# Designing a minibinder for a phage head-tail joining protein

The target is a phage head-tail joining protein domain-containing protein, possibly just one domain of it.

Target sequence: MADLLRQGAQWLEQQRTTCCSSPVAYRRPPDSVTVNATYGKTDVEMADESGLTVRSHVTDFLILASELGFGPKQGDQIVADGRVYEVIYLAGEGPWRWSDPYRTTFRIHTKDTTPQSEP

Starting design, a 92-residue minibinder: SERLRRRFEDVEEFARALERRASALLAEIRREAREDGLSREEVLEWLRSFAEFIKDLVDQFERYLNSKDAAKLREIAERILKSLEEHYRELQ

The binder's helix 1 lies along the target's N-terminal helix, meeting L5, G8 and W11. Its helix 2 touches that helix too, and reaches the target's P101 loop and the strand arginines R97 and R107. All structures and binding effects here are computed, so however plausible, they remain predictions.

Each variant is made from the current lead, the best design so far, and compared with it. Swaps always refer to binder residues.

## 1. A17->T

A17, in helix 1, only grazes target W11. In this binder, threonine has no predicted effect on binding, so the lead stays. T17 makes no steady contact, suggesting that a small side chain here contributes little.

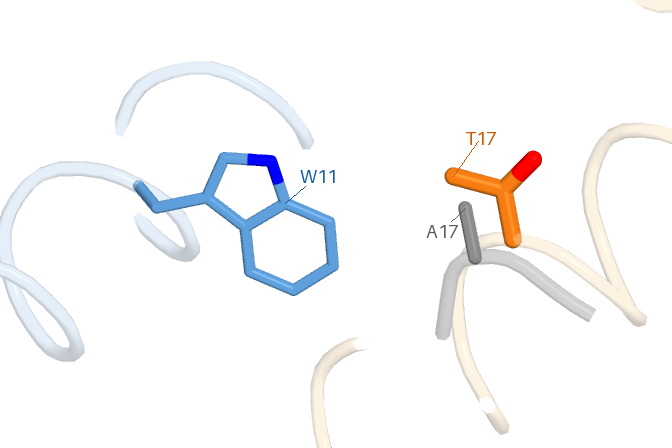
A17->T near target W11, with the old side chain gray, the new one orange and target residues blue. In every panel, a dashed line is a polar contact in that particular model; only those that persist from model to model count as bonds in the text.

## 2. F53->Y/D56->H

In helix 2, F53 rests against target L12 and R16, while D56 touches target G40 and pairs with R107. Modeling suggests a large loss of affinity, with no reliable placement of the binder. Losing the salt bridge or pushing a hydroxyl into a nonpolar contact could each be responsible.

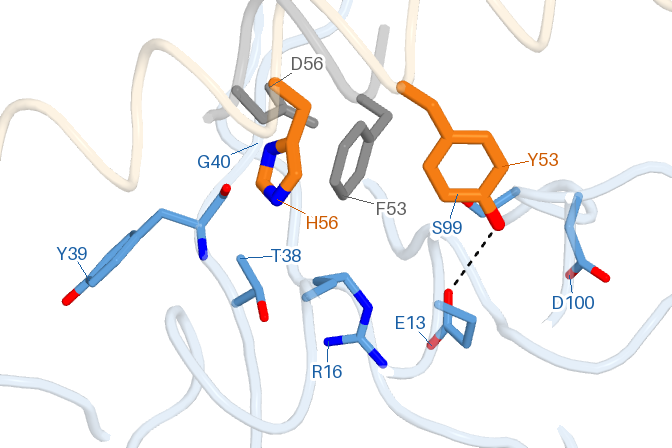
F53->Y/D56->H with target E13, R16, T38, Y39, G40, S99 and D100.

## 3. A17->K

Lysine replaces the alanine at the edge of target W11. The swap helps predicted binding and becomes the current lead. K17 still only brushes the ring, so its own contacts explain little. Elsewhere, binder L38 reaches target M1, and binder R48 no longer sits close to target R97, perhaps easing repulsion.

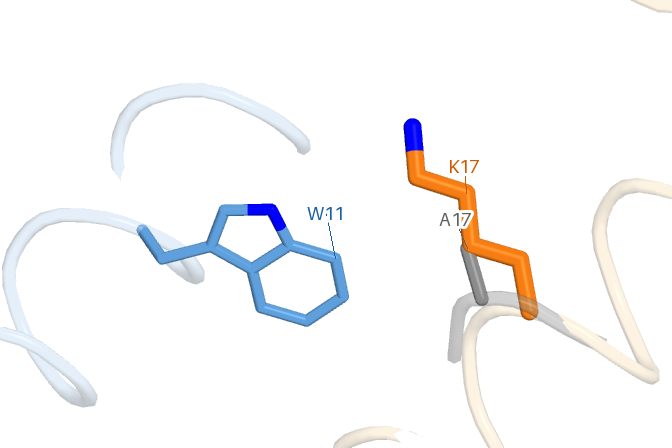
A17->K beside target W11.

## 4. L18->Q/R21->H

Both original helix 1 residues lie against target W11. When introduced together, the swaps severely impair predicted binding. Neither new residue holds a steady contact, and the binder shifts. The tryptophan probably needs the nonpolar cover that leucine and arginine's long stem supply.

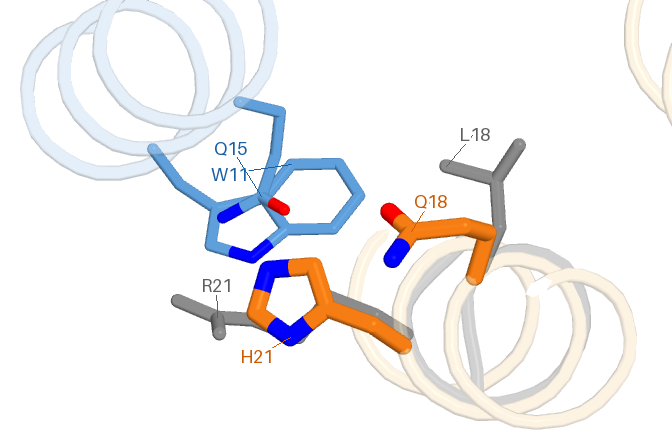
L18->Q/R21->H with target W11 and Q15.

## 5. F14->L/D56->E

F14 touches target C19. Besides meeting target G40 and R107, D56 now hydrogen-bonds to the backbone of target K41. The modeled binder loses much of its affinity and finds no convincing position. Glutamate keeps the charge but may be too long for this site, though losing the F14 ring could matter as much.

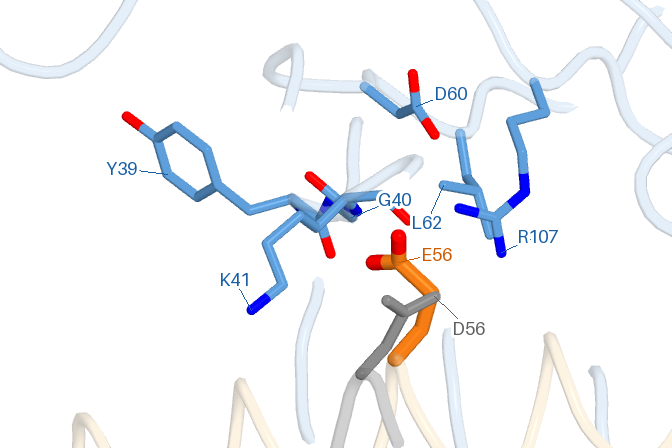
D56->E, laid onto the earlier design's pose, with target Y39, G40, K41, D60, L62 and R107.

## 6. I29->F/E42->V/F50->Y

I29 and E42 touch target L5, E42 also hydrogen-bonds to target Y102, and F50 meets target L12. The combination hurts predicted binding. F29 loses steady contact, V42 only skims its partners, and Y50 stays on L12. Poorer packing around L5 is a plausible cause.

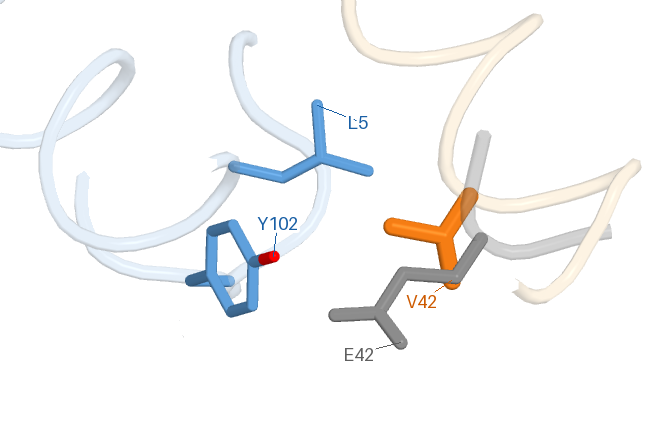
E42->V with target L5 and Y102.

## 7. R7->N/E32->D/E52->F

R7 touches target C19 and hydrogen-bonds to the backbone at T18 and S21. E32 touches target M1, and E52 pairs with target R97 and R107. These swaps greatly impair predicted binding, leaving the binder's position unresolved. Removing the acid from between the arginines is a likely cost, although it is not tested alone.

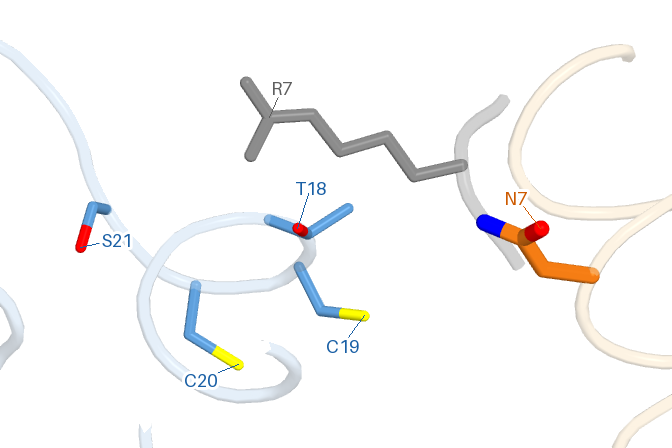
R7->N, laid onto the earlier design's pose, with target T18, C19, C20 and S21.

## 8. R21->I

R21 lies against target W11. With isoleucine, the modeled binder gains affinity, and this variant takes the lead. I21 keeps the contact, and binder F14 joins it on the ring, although binder E42 lets go of target L5 and Y102. A compact, uncharged side chain probably suits the flat indole better than arginine or histidine.

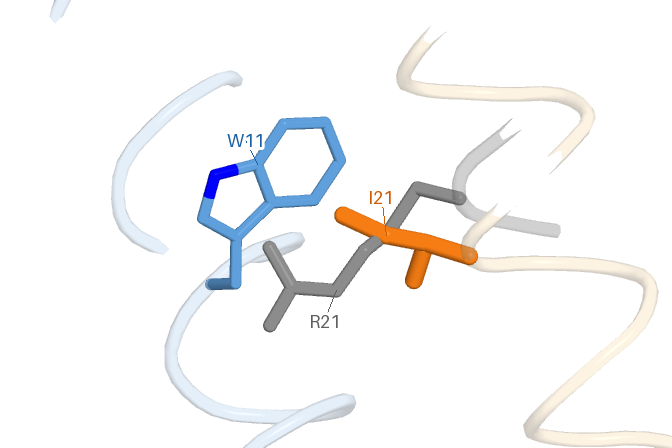
R21->I against target W11.

## 9. R7->L/F8->H/L25->M

In the current lead, R7 and F8 make no steady target contact, while L25 touches target L5 and G8. The set helps predicted binding, and all three swaps carry forward. L7 and H8 remain out of steady contact, but M25 extends to target A9 and L12. Flexible methionine may fill the space over these small residues, though the credit cannot be assigned to it alone.

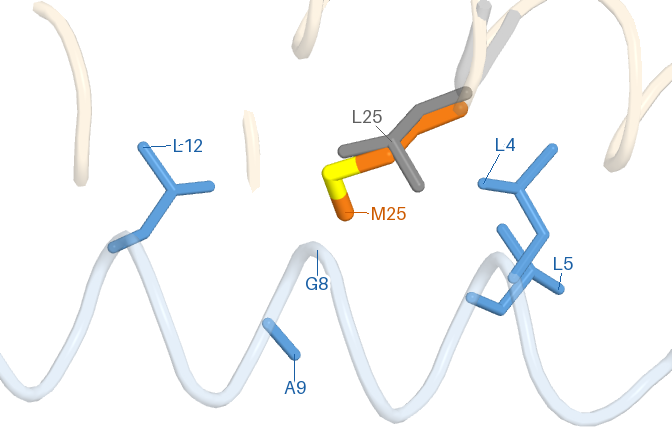
L25->M with target L4, L5, G8, A9 and L12.

## 10. R63->F

R63, in helix 2, just reaches target Y39. Phenylalanine leaves predicted binding about the same, and the lead is unchanged. F63 forms no lasting contact, so this position seems peripheral.

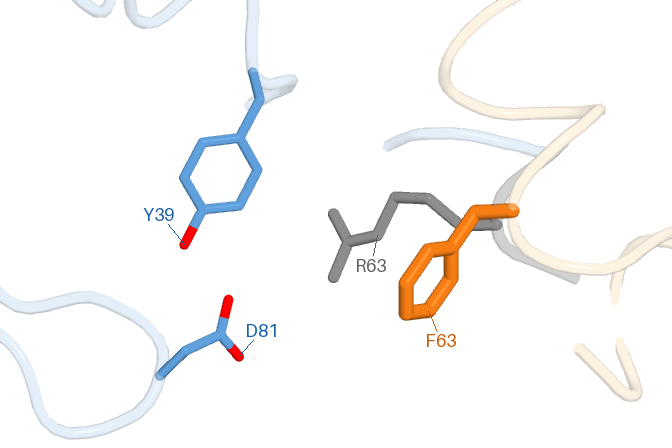
R63->F with target Y39 and D81.

## 11. S49->V

S49 sits against target P101. Modeling suggests that the binder loses affinity with valine. V49 touches target D100 as well as P101, but binder E45 leaves P101 and binder D56 leaves target G40. The branched side chain may crowd the loop and unsettle helix 2.

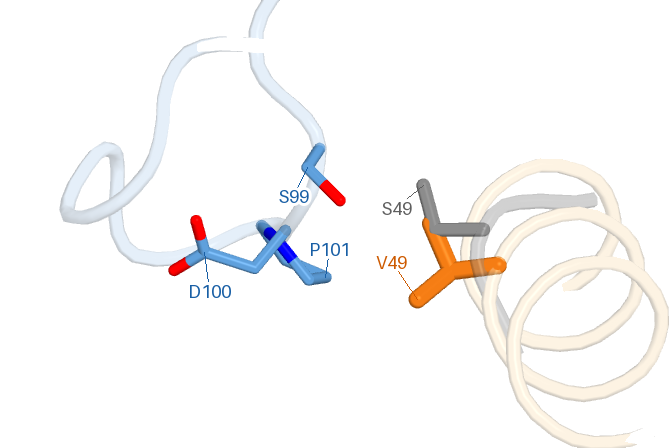
S49->V with target S99, D100 and P101.

## 12. R3->P/L18->A/R63->F

R3 hydrogen-bonds to target Q15 and touches T18 and C19, L18 covers target W11, and R63 grazes target Y39. Together, the swaps badly hurt predicted binding, and no dependable complex emerges. Since R63->F alone is neutral, suspicion falls on proline, which removes arginine's contacts and may disturb the helix, and on alanine, which would uncover W11.

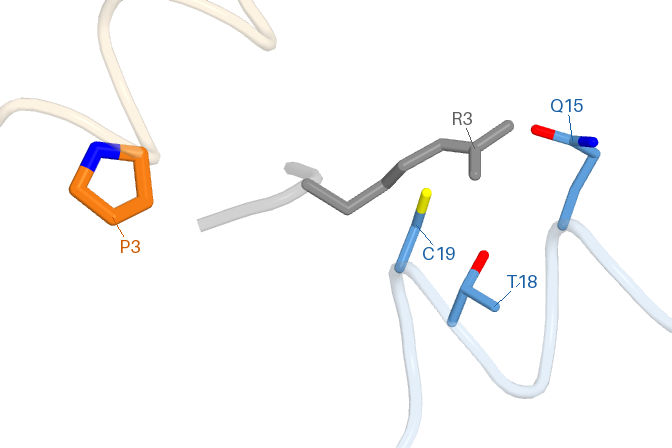
R3->P, laid onto the earlier design's pose, with target Q15, T18 and C19.

## 13. E28->L/L38->A/Q60->A

E28 touches target M1, L4 and L5, the loop residue L38 skims target L5, and Q60 meets target C20. These swaps sharply impair predicted binding. L28 keeps L4 and L5 but loses M1, A38 loses contact, and A60 still meets C20. Such modest changes do not readily explain so large a drop.

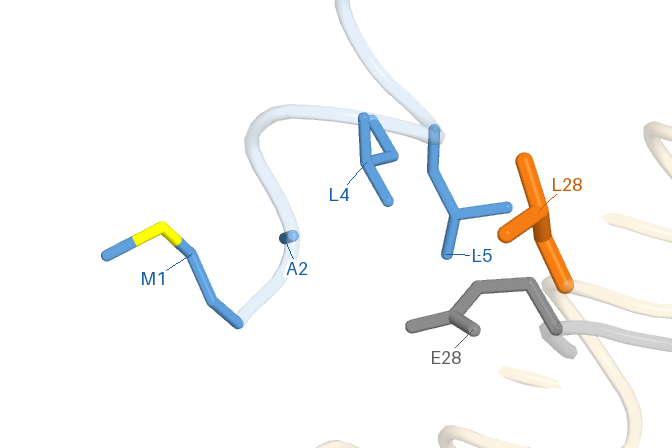
E28->L with target M1, A2, L4 and L5.

## 14. W46->F

W46 bridges target L5, P101 and Y102. With phenylalanine, the modeled binder loses affinity. F46 keeps the same partners, while binder E45 slips off P101. The smaller ring probably fills the space between the target's helix and loop less completely.

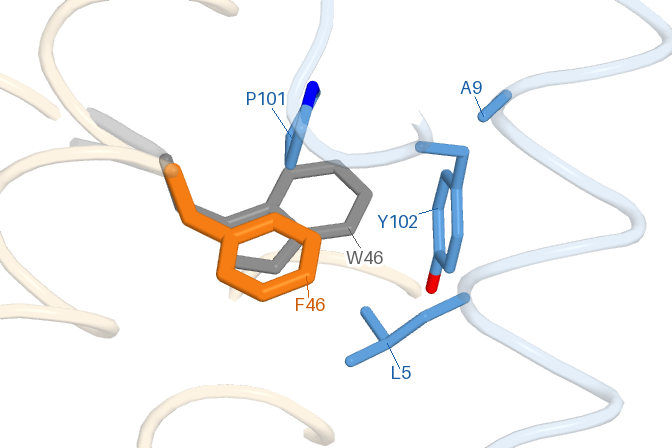
W46->F with target L5, A9, P101 and Y102.

## 15. S1->K/I21->M/I29->V

S1 brushes target T18 and C19, I21 covers target W11, and I29 touches target L5. The combination hurts predicted binding considerably. K1 makes no steady contact, M21 and V29 keep their partners, and binder A24 loses target L4. The fit may be looser, but the contacts leave the size of the loss unexplained.

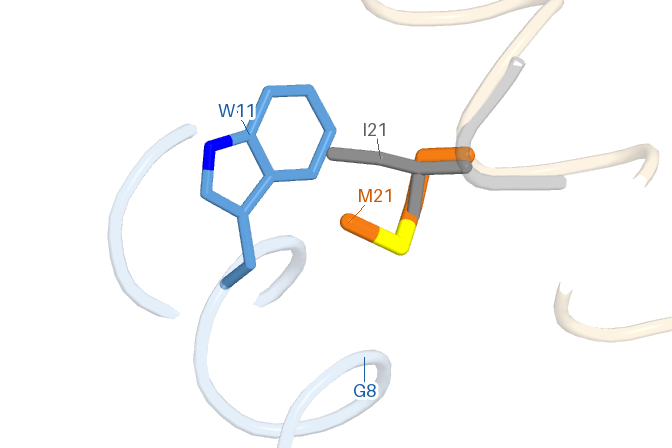
I21->M with target G8 and W11.

## 16. W46->A/F50->V

W46 spans target L5, P101 and Y102, and F50 touches target L12. Introducing both smaller residues impairs predicted binding. A46 only grazes P101, V50 loses steady contact, and binder E45 and S49 both leave P101. As in variant 14, shrinking position 46 seems to loosen the hold on this loop.

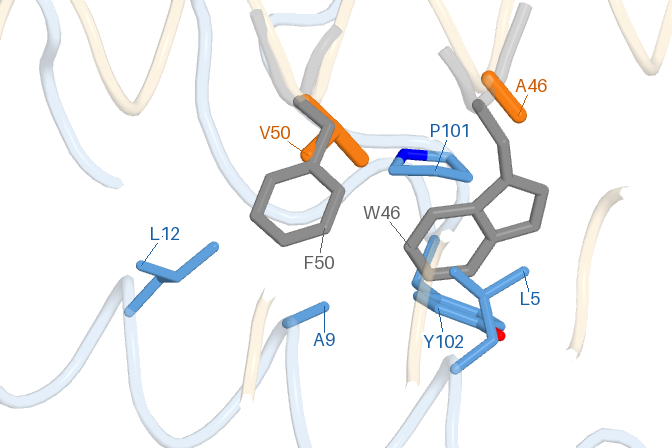
W46->A/F50->V with target L5, A9, L12, P101 and Y102.

## 17. E32->R/F50->L

E32 lightly touches target M1 and A2, and F50 rests on target L12. Modeling suggests a gain in affinity, making this the current lead. R32 forms a salt bridge with target D3 and lies against L5, while L50 only skims L12. Binder D59 also pairs with target K41. Reversing the charge beside D3 is the likeliest reason, though neither swap is tested alone.

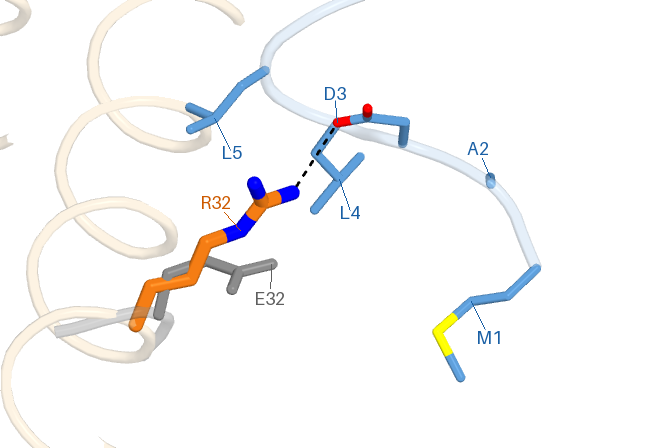
E32->R with target M1, A2, D3, L4 and L5.

## What this target wants from a binder

Variant 17 is the best design overall, with a confidently modeled interface and far better predicted binding than the start. It carries R7->L/F8->H/A17->K/R21->I/L25->M/E32->R/F50->L.

Final sequence: SERLRRLHEDVEEFARKLERIASAMLAEIRRRAREDGLSREEVLEWLRSLAEFIKDLVDQFERYLNSKDAAKLREIAERILKSLEEHYRELQ

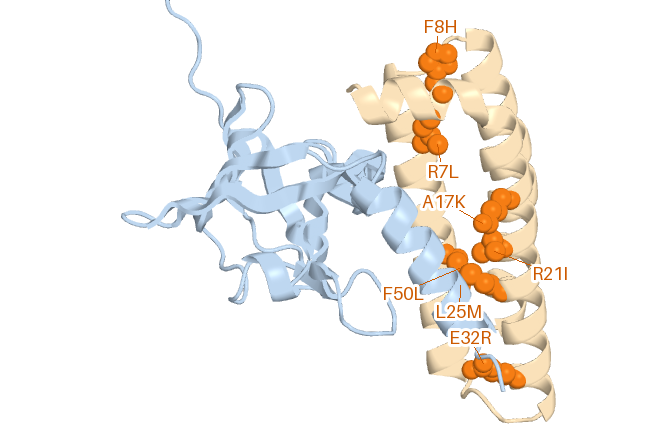
The final complex, with the target pale blue, the binder pale orange and side chains that differ from the start as orange spheres.

The predictions favor nonpolar cover along the target's N-terminal helix. Binder F14, L18 and I21 surround target W11, with the long K17 alongside. Binder M25 spans target L5, G8, A9 and L12, supported by I29 on L5 and F53 on L12. At the target's P101 loop, the models prefer a large tryptophan at binder position 46 and a small serine at 49, which in the final model hydrogen-bonds to the backbone of target S99.

Around this core, the predictions favor complementary charges: binder R32 facing target D3, binder E52 facing target R97 and R107, and binder D56 facing target R107. This evidence is less direct, since these positions change only alongside others.

The clearest things to avoid are shrinking W46 and putting a branched side chain like valine at 49. Replacing L18, E52 or D56 also looks risky, as every variant that does so is predicted to bind far more weakly.